The target is an AAA family ATPase.

Target sequence: MRLALQGASGSGKTYSSLLIAHGMTSDWSKIAVIDTENGSADLYAHLGAYNVLSLSEPYNPEKYIDAIGICESAGMEVIIIDSISHCWDYLLDFHANLQGNSFANWAKVTPRQNAFIQRILNSSCHVICTMRSKQEYVLNERNGKMIPEKVGLKAVQRDNVDYEFTIVFDVNMKHYALASKDRTELFAGKAEFPLTEQVGMQILDWCNQCRTQPSANYGTSYPAGRVAQ

Starting binder sequence: GVMRRPGTSLEEDERGRIHISVDEDLLPDDEADREDVDEAAMRILARIAREGVPSDSEEFDRLAERRLDELERIVEEYARLRAQ

Backbone model:
Amino acid sequence: MRLALQGASGSGKTYSSLLIAHGMTSDWSKIAVIDTENGSADLYAHLGAYNVLSLSEPYNPEKYIDAIGICESAGMEVIIIDSISHCWDYLLDFHANLQGNSFANWAKVTPRQNAFIQRILNSSCHVICTMRSKQEYVLNERNGKMIPEKVGLKAVQRDNVDYEFTIVFDVNMKHYALASKDRTELFAGKAEFPLTEQVGMQILDWCNQCRTQPSANYGTSYPAGRVAQ
Amino acid sequence: GVMRRPGTSLEEDERGRIHISVDEDLLPDDEADREDVDEAAMRILARIAREGVPSDSEEFDRLAERRLDELERIVEEYARLRAQ
């Protein structure tokens, strides 16, 4: 399972991620937080004995990739990455400091971002990512004219990364969530609801039903160790 | 080019499109006040459309600095009003 929570500071992304993770594991000791939020994960130590791996600046993608590997080797079942927005911020800053053509310099950034996202997707653990939100405006071309447009609230992350997650929750300042993306159909179309341990239990039950059903080759299914690349 | 500040940015994306961003934490709560931030960002983009985007990195940084200064004055004004 790959789950994302996005919202403003104070919306409770860290707290909600921990509750969902406990609902998925029933065992706090199987939860690891990769923390770039200045120790905000430590604020919830009273909930249970979960593990914290704190990263320091710079928040480059290679540190996140290594941290995921450490959590896997430690026998974790759920990894919370709090927050992947710091990695994107690092990559944007790295891009900005490059000499030469700004557009062409994206070729030095994109493979590093892709490697990080692929590491999340290929993890043996369930992964929960948190992201900040921003209001975005863009200069689009329409009928040969450049026109300013309001995009709306978006994750602080590369465009279209939300397509890689199974579920995306938008969390507001009242600590309620909406599923802005949900491939499981568990939460789609529902009014705002609190993110609880029961949400984590529902997600795990959905995952287990998918594992126990015989695959009829719904698209391209690749078992571990196959050569399909 | 990319110009990022605490809470705001002016950037060229992978496709060459110009973006302005404001962290949600800095936005006013009131809808009418949010519309003022929207209008400021949209005016800045319209000005960039008319004047063009510098290909030179230093020229881009100077442009972006001036434009983000304009935007941040508006964002900071609402921050002061909230703190009253």

All structures and outcomes described here are computed predictions, and none has been verified by measurement.

Problem: Is the starting design a worse binder after replacing E with Y at position 12 and I with V at position 20?

Solution: No, it is predicted to bind better, and this variant becomes the parent sequence, the design that later replacements build on. In the binder's second strand, E12 only grazes target S102 and W106, and Y12 has no lasting contact. In the third strand, the smaller V20 keeps I20's backbone hydrogen bond and side-chain contact with target Y137. Binder A49 also reaches target M146. Valine may fit more comfortably, but this variant cannot separate the two replacements.

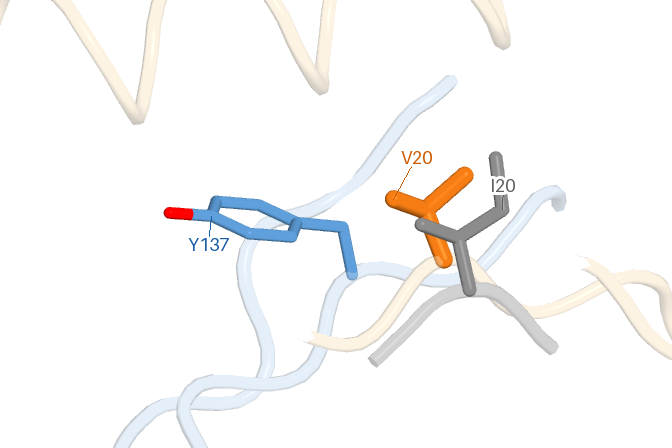
I to V at position 20 beside target Y137, with the old side chain in gray, the new one in orange and the target in blue. Only one of the repeated predictions is pictured each time, with dashes for its possible hydrogen bonds; a bond that most other predictions lack is treated as absent in the text.

Problem: Assess whether L to F at position 45 damages binding to the target.

Solution: It does; predicted binding suffers, and L45 stays. From the binder's first helix, leucine nestles against target Y137, V138, L139 and P148. Phenylalanine touches the same residues, so the contacts alone don't explain the loss. A rigid ring may fit this hydrophobic patch less well.

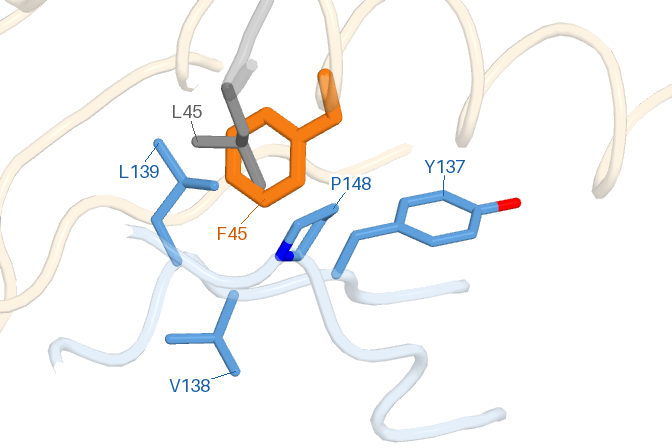
L to F at position 45, with target Y137, V138, L139 and P148.

Problem: Is it correct to say that the variant with I to Y at position 18 outperforms the parent sequence?

Solution: No, predicted performance is on par, and I18 is kept. Tyrosine gives up isoleucine's side-chain contact with target L139 but preserves the backbone hydrogen bond to it. This third-strand position probably contributes mainly through its backbone.

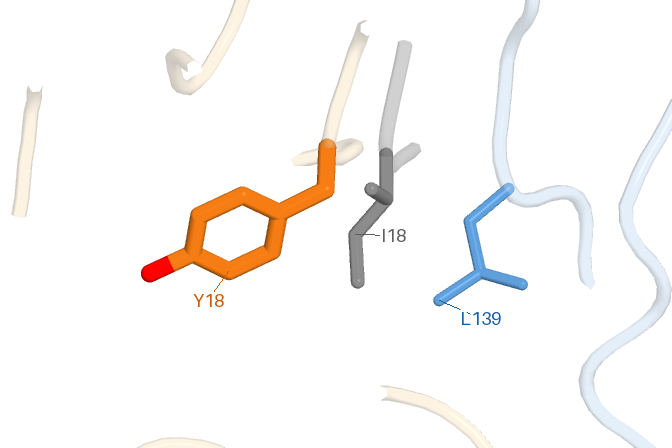
I to Y at position 18, next to target L139.

Problem: Does the binder get worse with E to F at position 11?

Solution: No, modelled binding improves, and this variant is the new parent sequence. E11, in the binder's second strand, has no regular partner, whereas F11 rests against L92 on a target helix. Covering that leucine with a hydrophobic ring is a likely source of the gain. Binder V2 also meets target L92, R4 reaches target D89, and G1 hydrogen-bonds to target S102, although binder R17 loses a hydrogen bond to target N140.

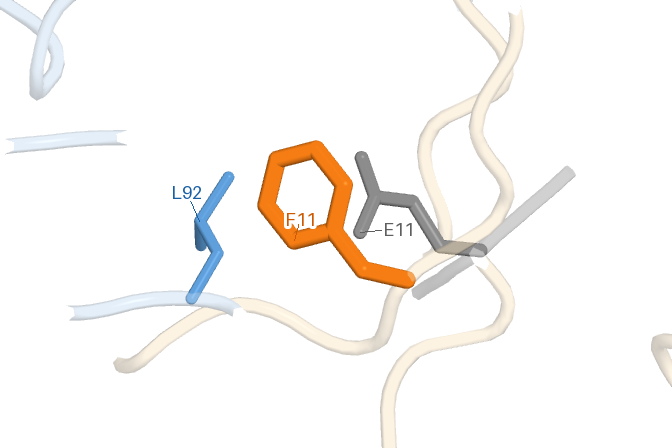
E to F at position 11, with target L92.

Problem: Assess whether R to H at position 4, together with E to D at position 24, damages binding.

Solution: It does; binding is expected to weaken, and neither is kept. R4, in the binder's first strand, forms salt bridges with target D89 and D93 and lies against L92. The shorter, mostly neutral histidine manages only a hydrogen bond to D89. In a binder loop, D24 retains E24's contacts with target A8, S133 and L153 but loses the hydrogen bond to the A8 backbone. Lost reach could matter at either position.

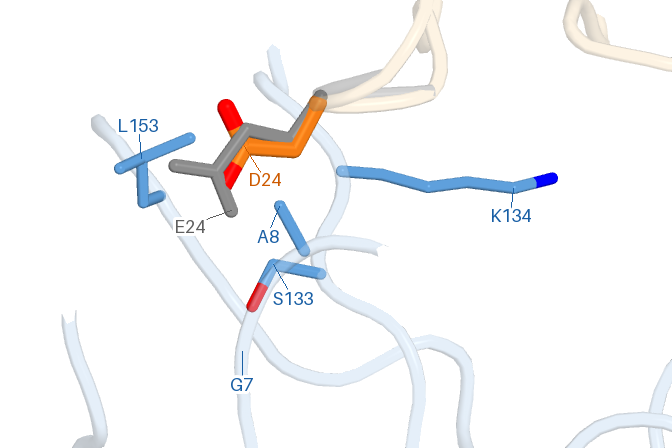
E to D at position 24, among target G7, A8, S133, K134 and L153.

Problem: Does the variant with L to F at position 45 and S to L at position 55 outperform the parent sequence?

Solution: No, it is predicted to underperform by a wide margin and is dropped. Binder S55, in a loop, shares a backbone hydrogen bond with target S102, which L55 fails to maintain. F45 keeps leucine's partners, but binder V20 and M42 lose their packing against target Y137, and A49 leaves target L139. F45 is already unfavorable alone, and the disturbed loop may add to the cost.

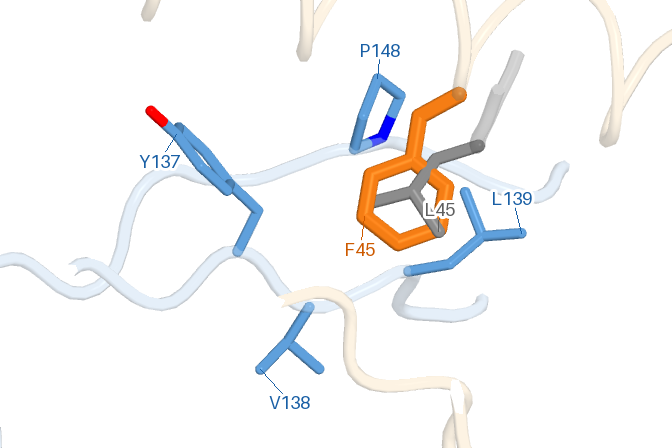
L to F at position 45, beside target Y137, V138, L139 and P148.

Problem: Is this a worse binder after A to G at position 32?

Solution: No, it is predicted to bind about the same, so the parent sequence stands. Neither residue engages the target from this spot in the binder's first helix. Glycine tends to destabilize helices, but no clear penalty appears here.

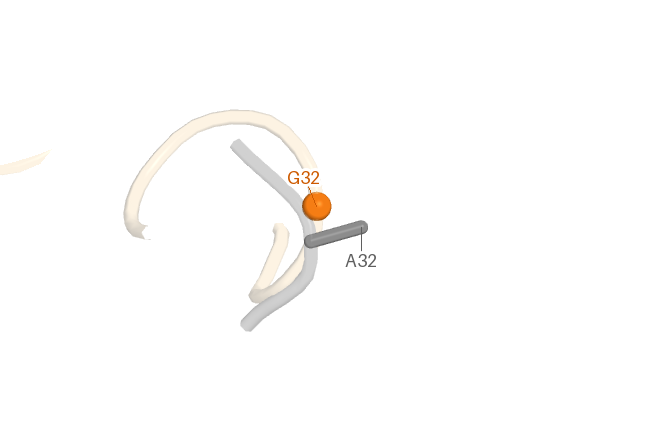
A to G at position 32, with no target residue near enough to be drawn.

Problem: Assess whether A to V at position 41, combined with L to F at position 45, damages binding.

Solution: It does; predicted binding falls sharply, and both are discarded. These residues sit a turn apart in the binder's first helix, and each still touches target Y137. However, the side chains of binder V20 and M42 lose Y137, and M42 also loses target E149. Enlarging two neighbors may crowd the tyrosine and push the others away.

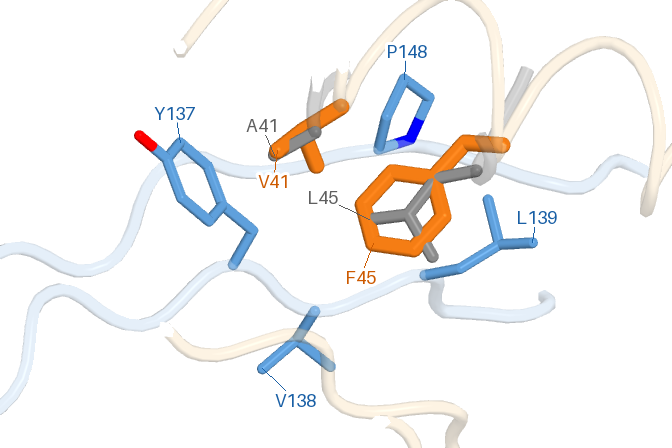
A to V at position 41 and L to F at position 45, with target Y137, V138, L139 and P148.

Problem: Is it correct to say that V to I at position 20 improves on the parent sequence?

Solution: No, the variant underperforms in the model, and V20 stays. Restoring the original isoleucine preserves both the backbone bond and the packing with target Y137. The differences lie elsewhere: binder R17 regains its hydrogen bond to target N140, while binder G1, V2 and Y12 lose contacts with target S102, L92 and W106, respectively. This lone replacement shows that valine is favored in the parent sequence, perhaps because an extra carbon shifts how the binder sits.

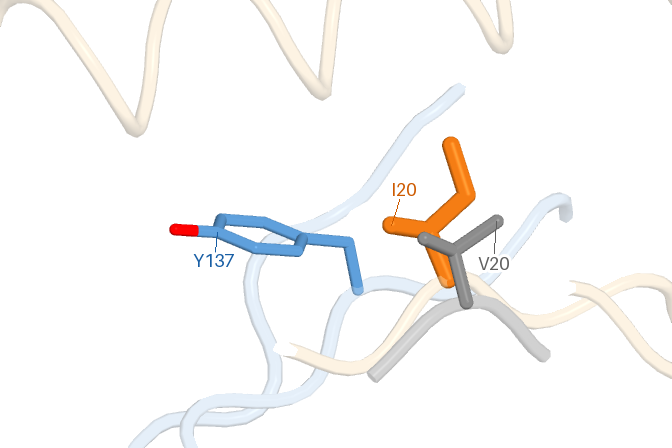
V to I at position 20, against target Y137.

Problem: Is the binder worse after A to V at position 41 and S to L at position 55?

Solution: Yes, it is predicted to bind far worse, and neither is adopted. V41 still touches target Y137, but binder V20 no longer packs there. L55 again lacks the backbone bond to target S102, and binder G1 and Y12 lose their hydrogen bonds to target S102 and W106. Two separate patches appear to loosen, and the blame cannot be divided.

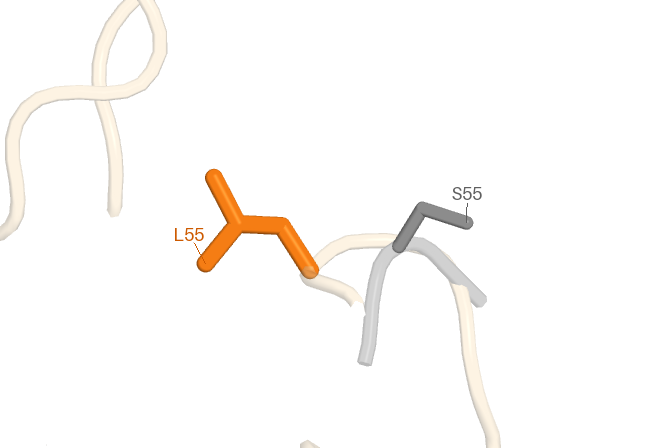
S to L at position 55, with the old binder laid onto the new pose and no target residue close enough to be drawn.

Problem: Assess whether M to W at position 3, along with A to V at position 41, damages binding.

Solution: It does; computed binding suffers badly, and the parent sequence is retained. Position 3, in the binder's first strand, has no stable target contact with either side chain, and V41 keeps alanine's contact with target Y137. Farther away, binder S55 and S57 lose hydrogen bonds to the backbone of target S102, L98 and G100. V41 recurs in heavy losses, which suggests limited room beside Y137, but it is never tested alone.

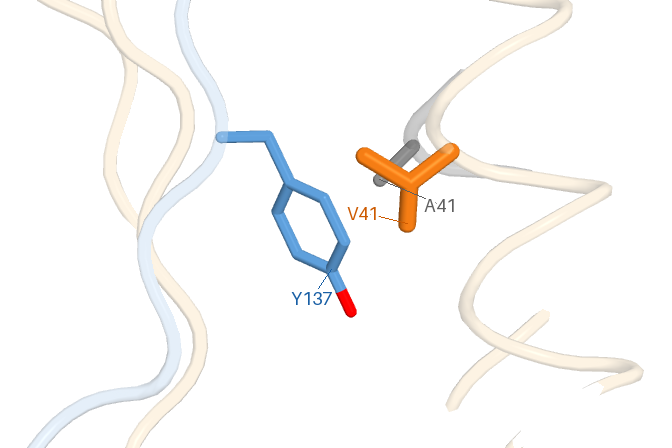
A to V at position 41, next to target Y137.

Problem: Does the variant with G to I at position 1 and D to S at position 38 outperform the parent sequence?

Solution: No, it is expected to bind much more weakly and is set aside. D38, in the binder's first helix, hydrogen-bonds to target Y137 and forms a salt bridge with target K150. Neutral serine keeps the hydrogen bond but loses the bridge, which binder E35 takes up. At the chain's start, I1 only brushes target S102, where glycine makes a backbone hydrogen bond. Binder V2, Y12 and L27 lose contacts too. Either the missing charge or the added bulk could be responsible.

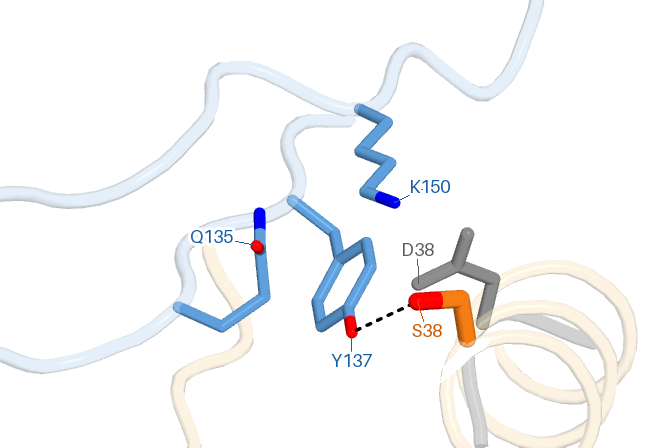
D to S at position 38, with target Q135, Y137 and K150.

Problem: Does E to W at position 24 make this a worse binder?

Solution: Yes, predicted binding is worse, so E24 remains. Tryptophan keeps the contacts with target A8, S133 and L153, but like aspartate it misses the hydrogen bond to the A8 backbone. Elsewhere, binder S57 gains target Q99 and I48 loses target L139. Glutamate seems to offer the combination of reach and hydrogen-bond acceptor that suits this site.

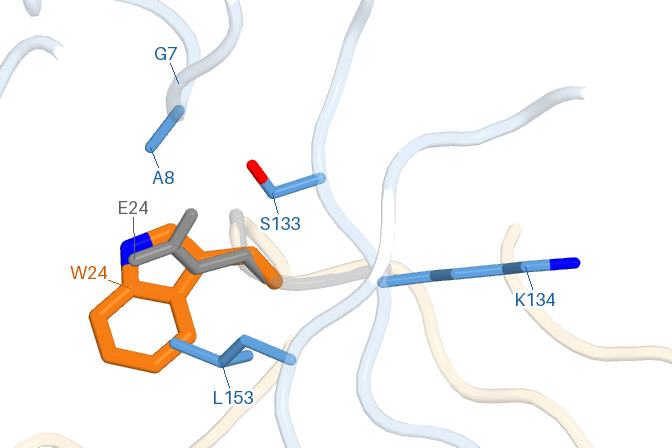
E to W at position 24, among target G7, A8, S133, K134 and L153.

Problem: Assess whether L to A at position 27 damages binding.

Solution: It does; modelled binding declines, and leucine is kept. L27 extends from a binder loop to lie against target Q135, a contact that alanine loses. Even a polar residue such as glutamine offers carbon surface to cover, and a methyl group is probably too short to do so.

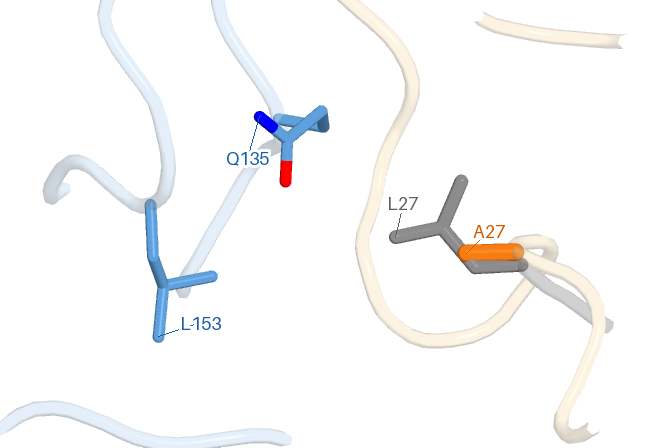
L to A at position 27, near target Q135 and L153.

Problem: Is it correct to say that R to V at position 15, with V to I at position 20, beats the parent sequence?

Solution: No, the prediction is weaker binding, and neither carries forward. Binder R15, in a loop, only skims target F103 and N160, and V15 has no lasting contact. I20 keeps its interactions with target Y137, while binder I48 loses target L139. Since I20 is unfavorable by itself, this says little about position 15.

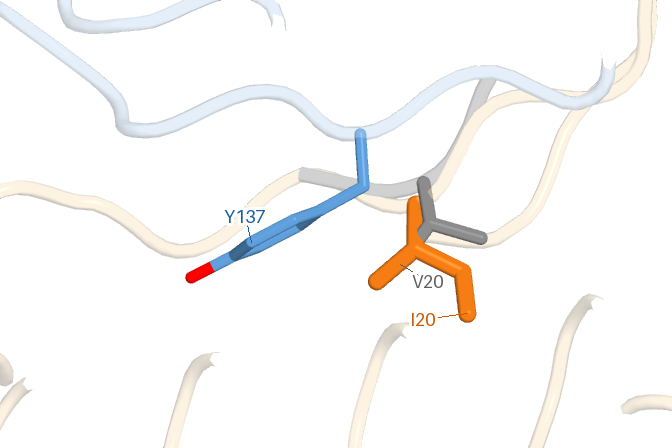
V to I at position 20, beside target Y137.

Problem: Is the binder worse after R to Y at position 17?

Solution: No, predicted binding is about the same, and R17 stays. In the binder's third strand, arginine lies against target V138 and forms a salt bridge with target D159, whereas tyrosine just grazes V138 and L139. Binder R15 takes over the bridge to D159, F11 reaches target W106, and S57 hydrogen-bonds to target S102. These gains may offset the loss.

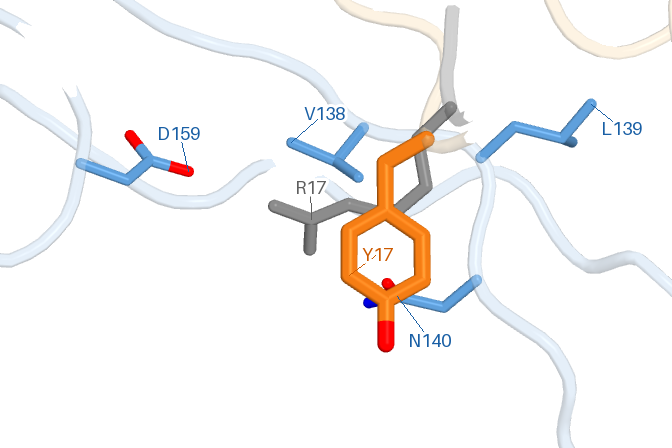
R to Y at position 17, with target V138, L139, N140 and D159.

The best design overall carries E to F at position 11, E to Y at position 12 and I to V at position 20. It is predicted to bind better than the starting design, with a confidently modelled interface.

Final binder sequence: GVMRRPGTSLFYDERGRIHVSVDEDLLPDDEADREDVDEAAMRILARIAREGVPSDSEEFDRLAERRLDELERIVEEYARLRAQ

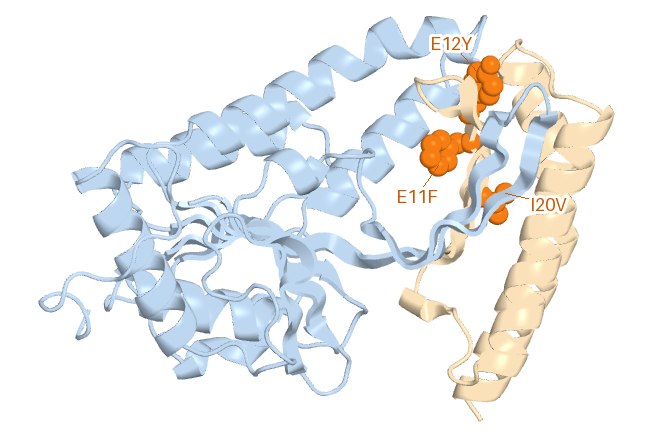
The whole final complex, with the target in pale blue, the binder in pale orange and the side chains that differ from the start as orange spheres.

The predictions favor a binder that pairs its backbone with the target's strand, with binder positions 18, 20 and 22 bonding to target L139, Y137 and Q135. Around target Y137, they favor modest hydrophobic side chains: valine at binder position 20, leucine at 45 and, less certainly, alanine at 41. Extra bulk here is the main thing to avoid. Nearby, the model prefers leucine at binder position 27 against target Q135 and glutamate at 24 for the backbone of target A8.

On the target's helical patch, the predictions favor phenylalanine at binder position 11 covering target L92. Binder Y12 lies against target S102 and F103 in the final design, though its own contribution is untested. Binder R4 facing target D89 and D93, D38 facing target K150, and the small G1 and S55 at target S102 all look worth keeping, with the caveat that each is changed only alongside another replacement. Binder positions 17, 18 and 32 appear more forgiving.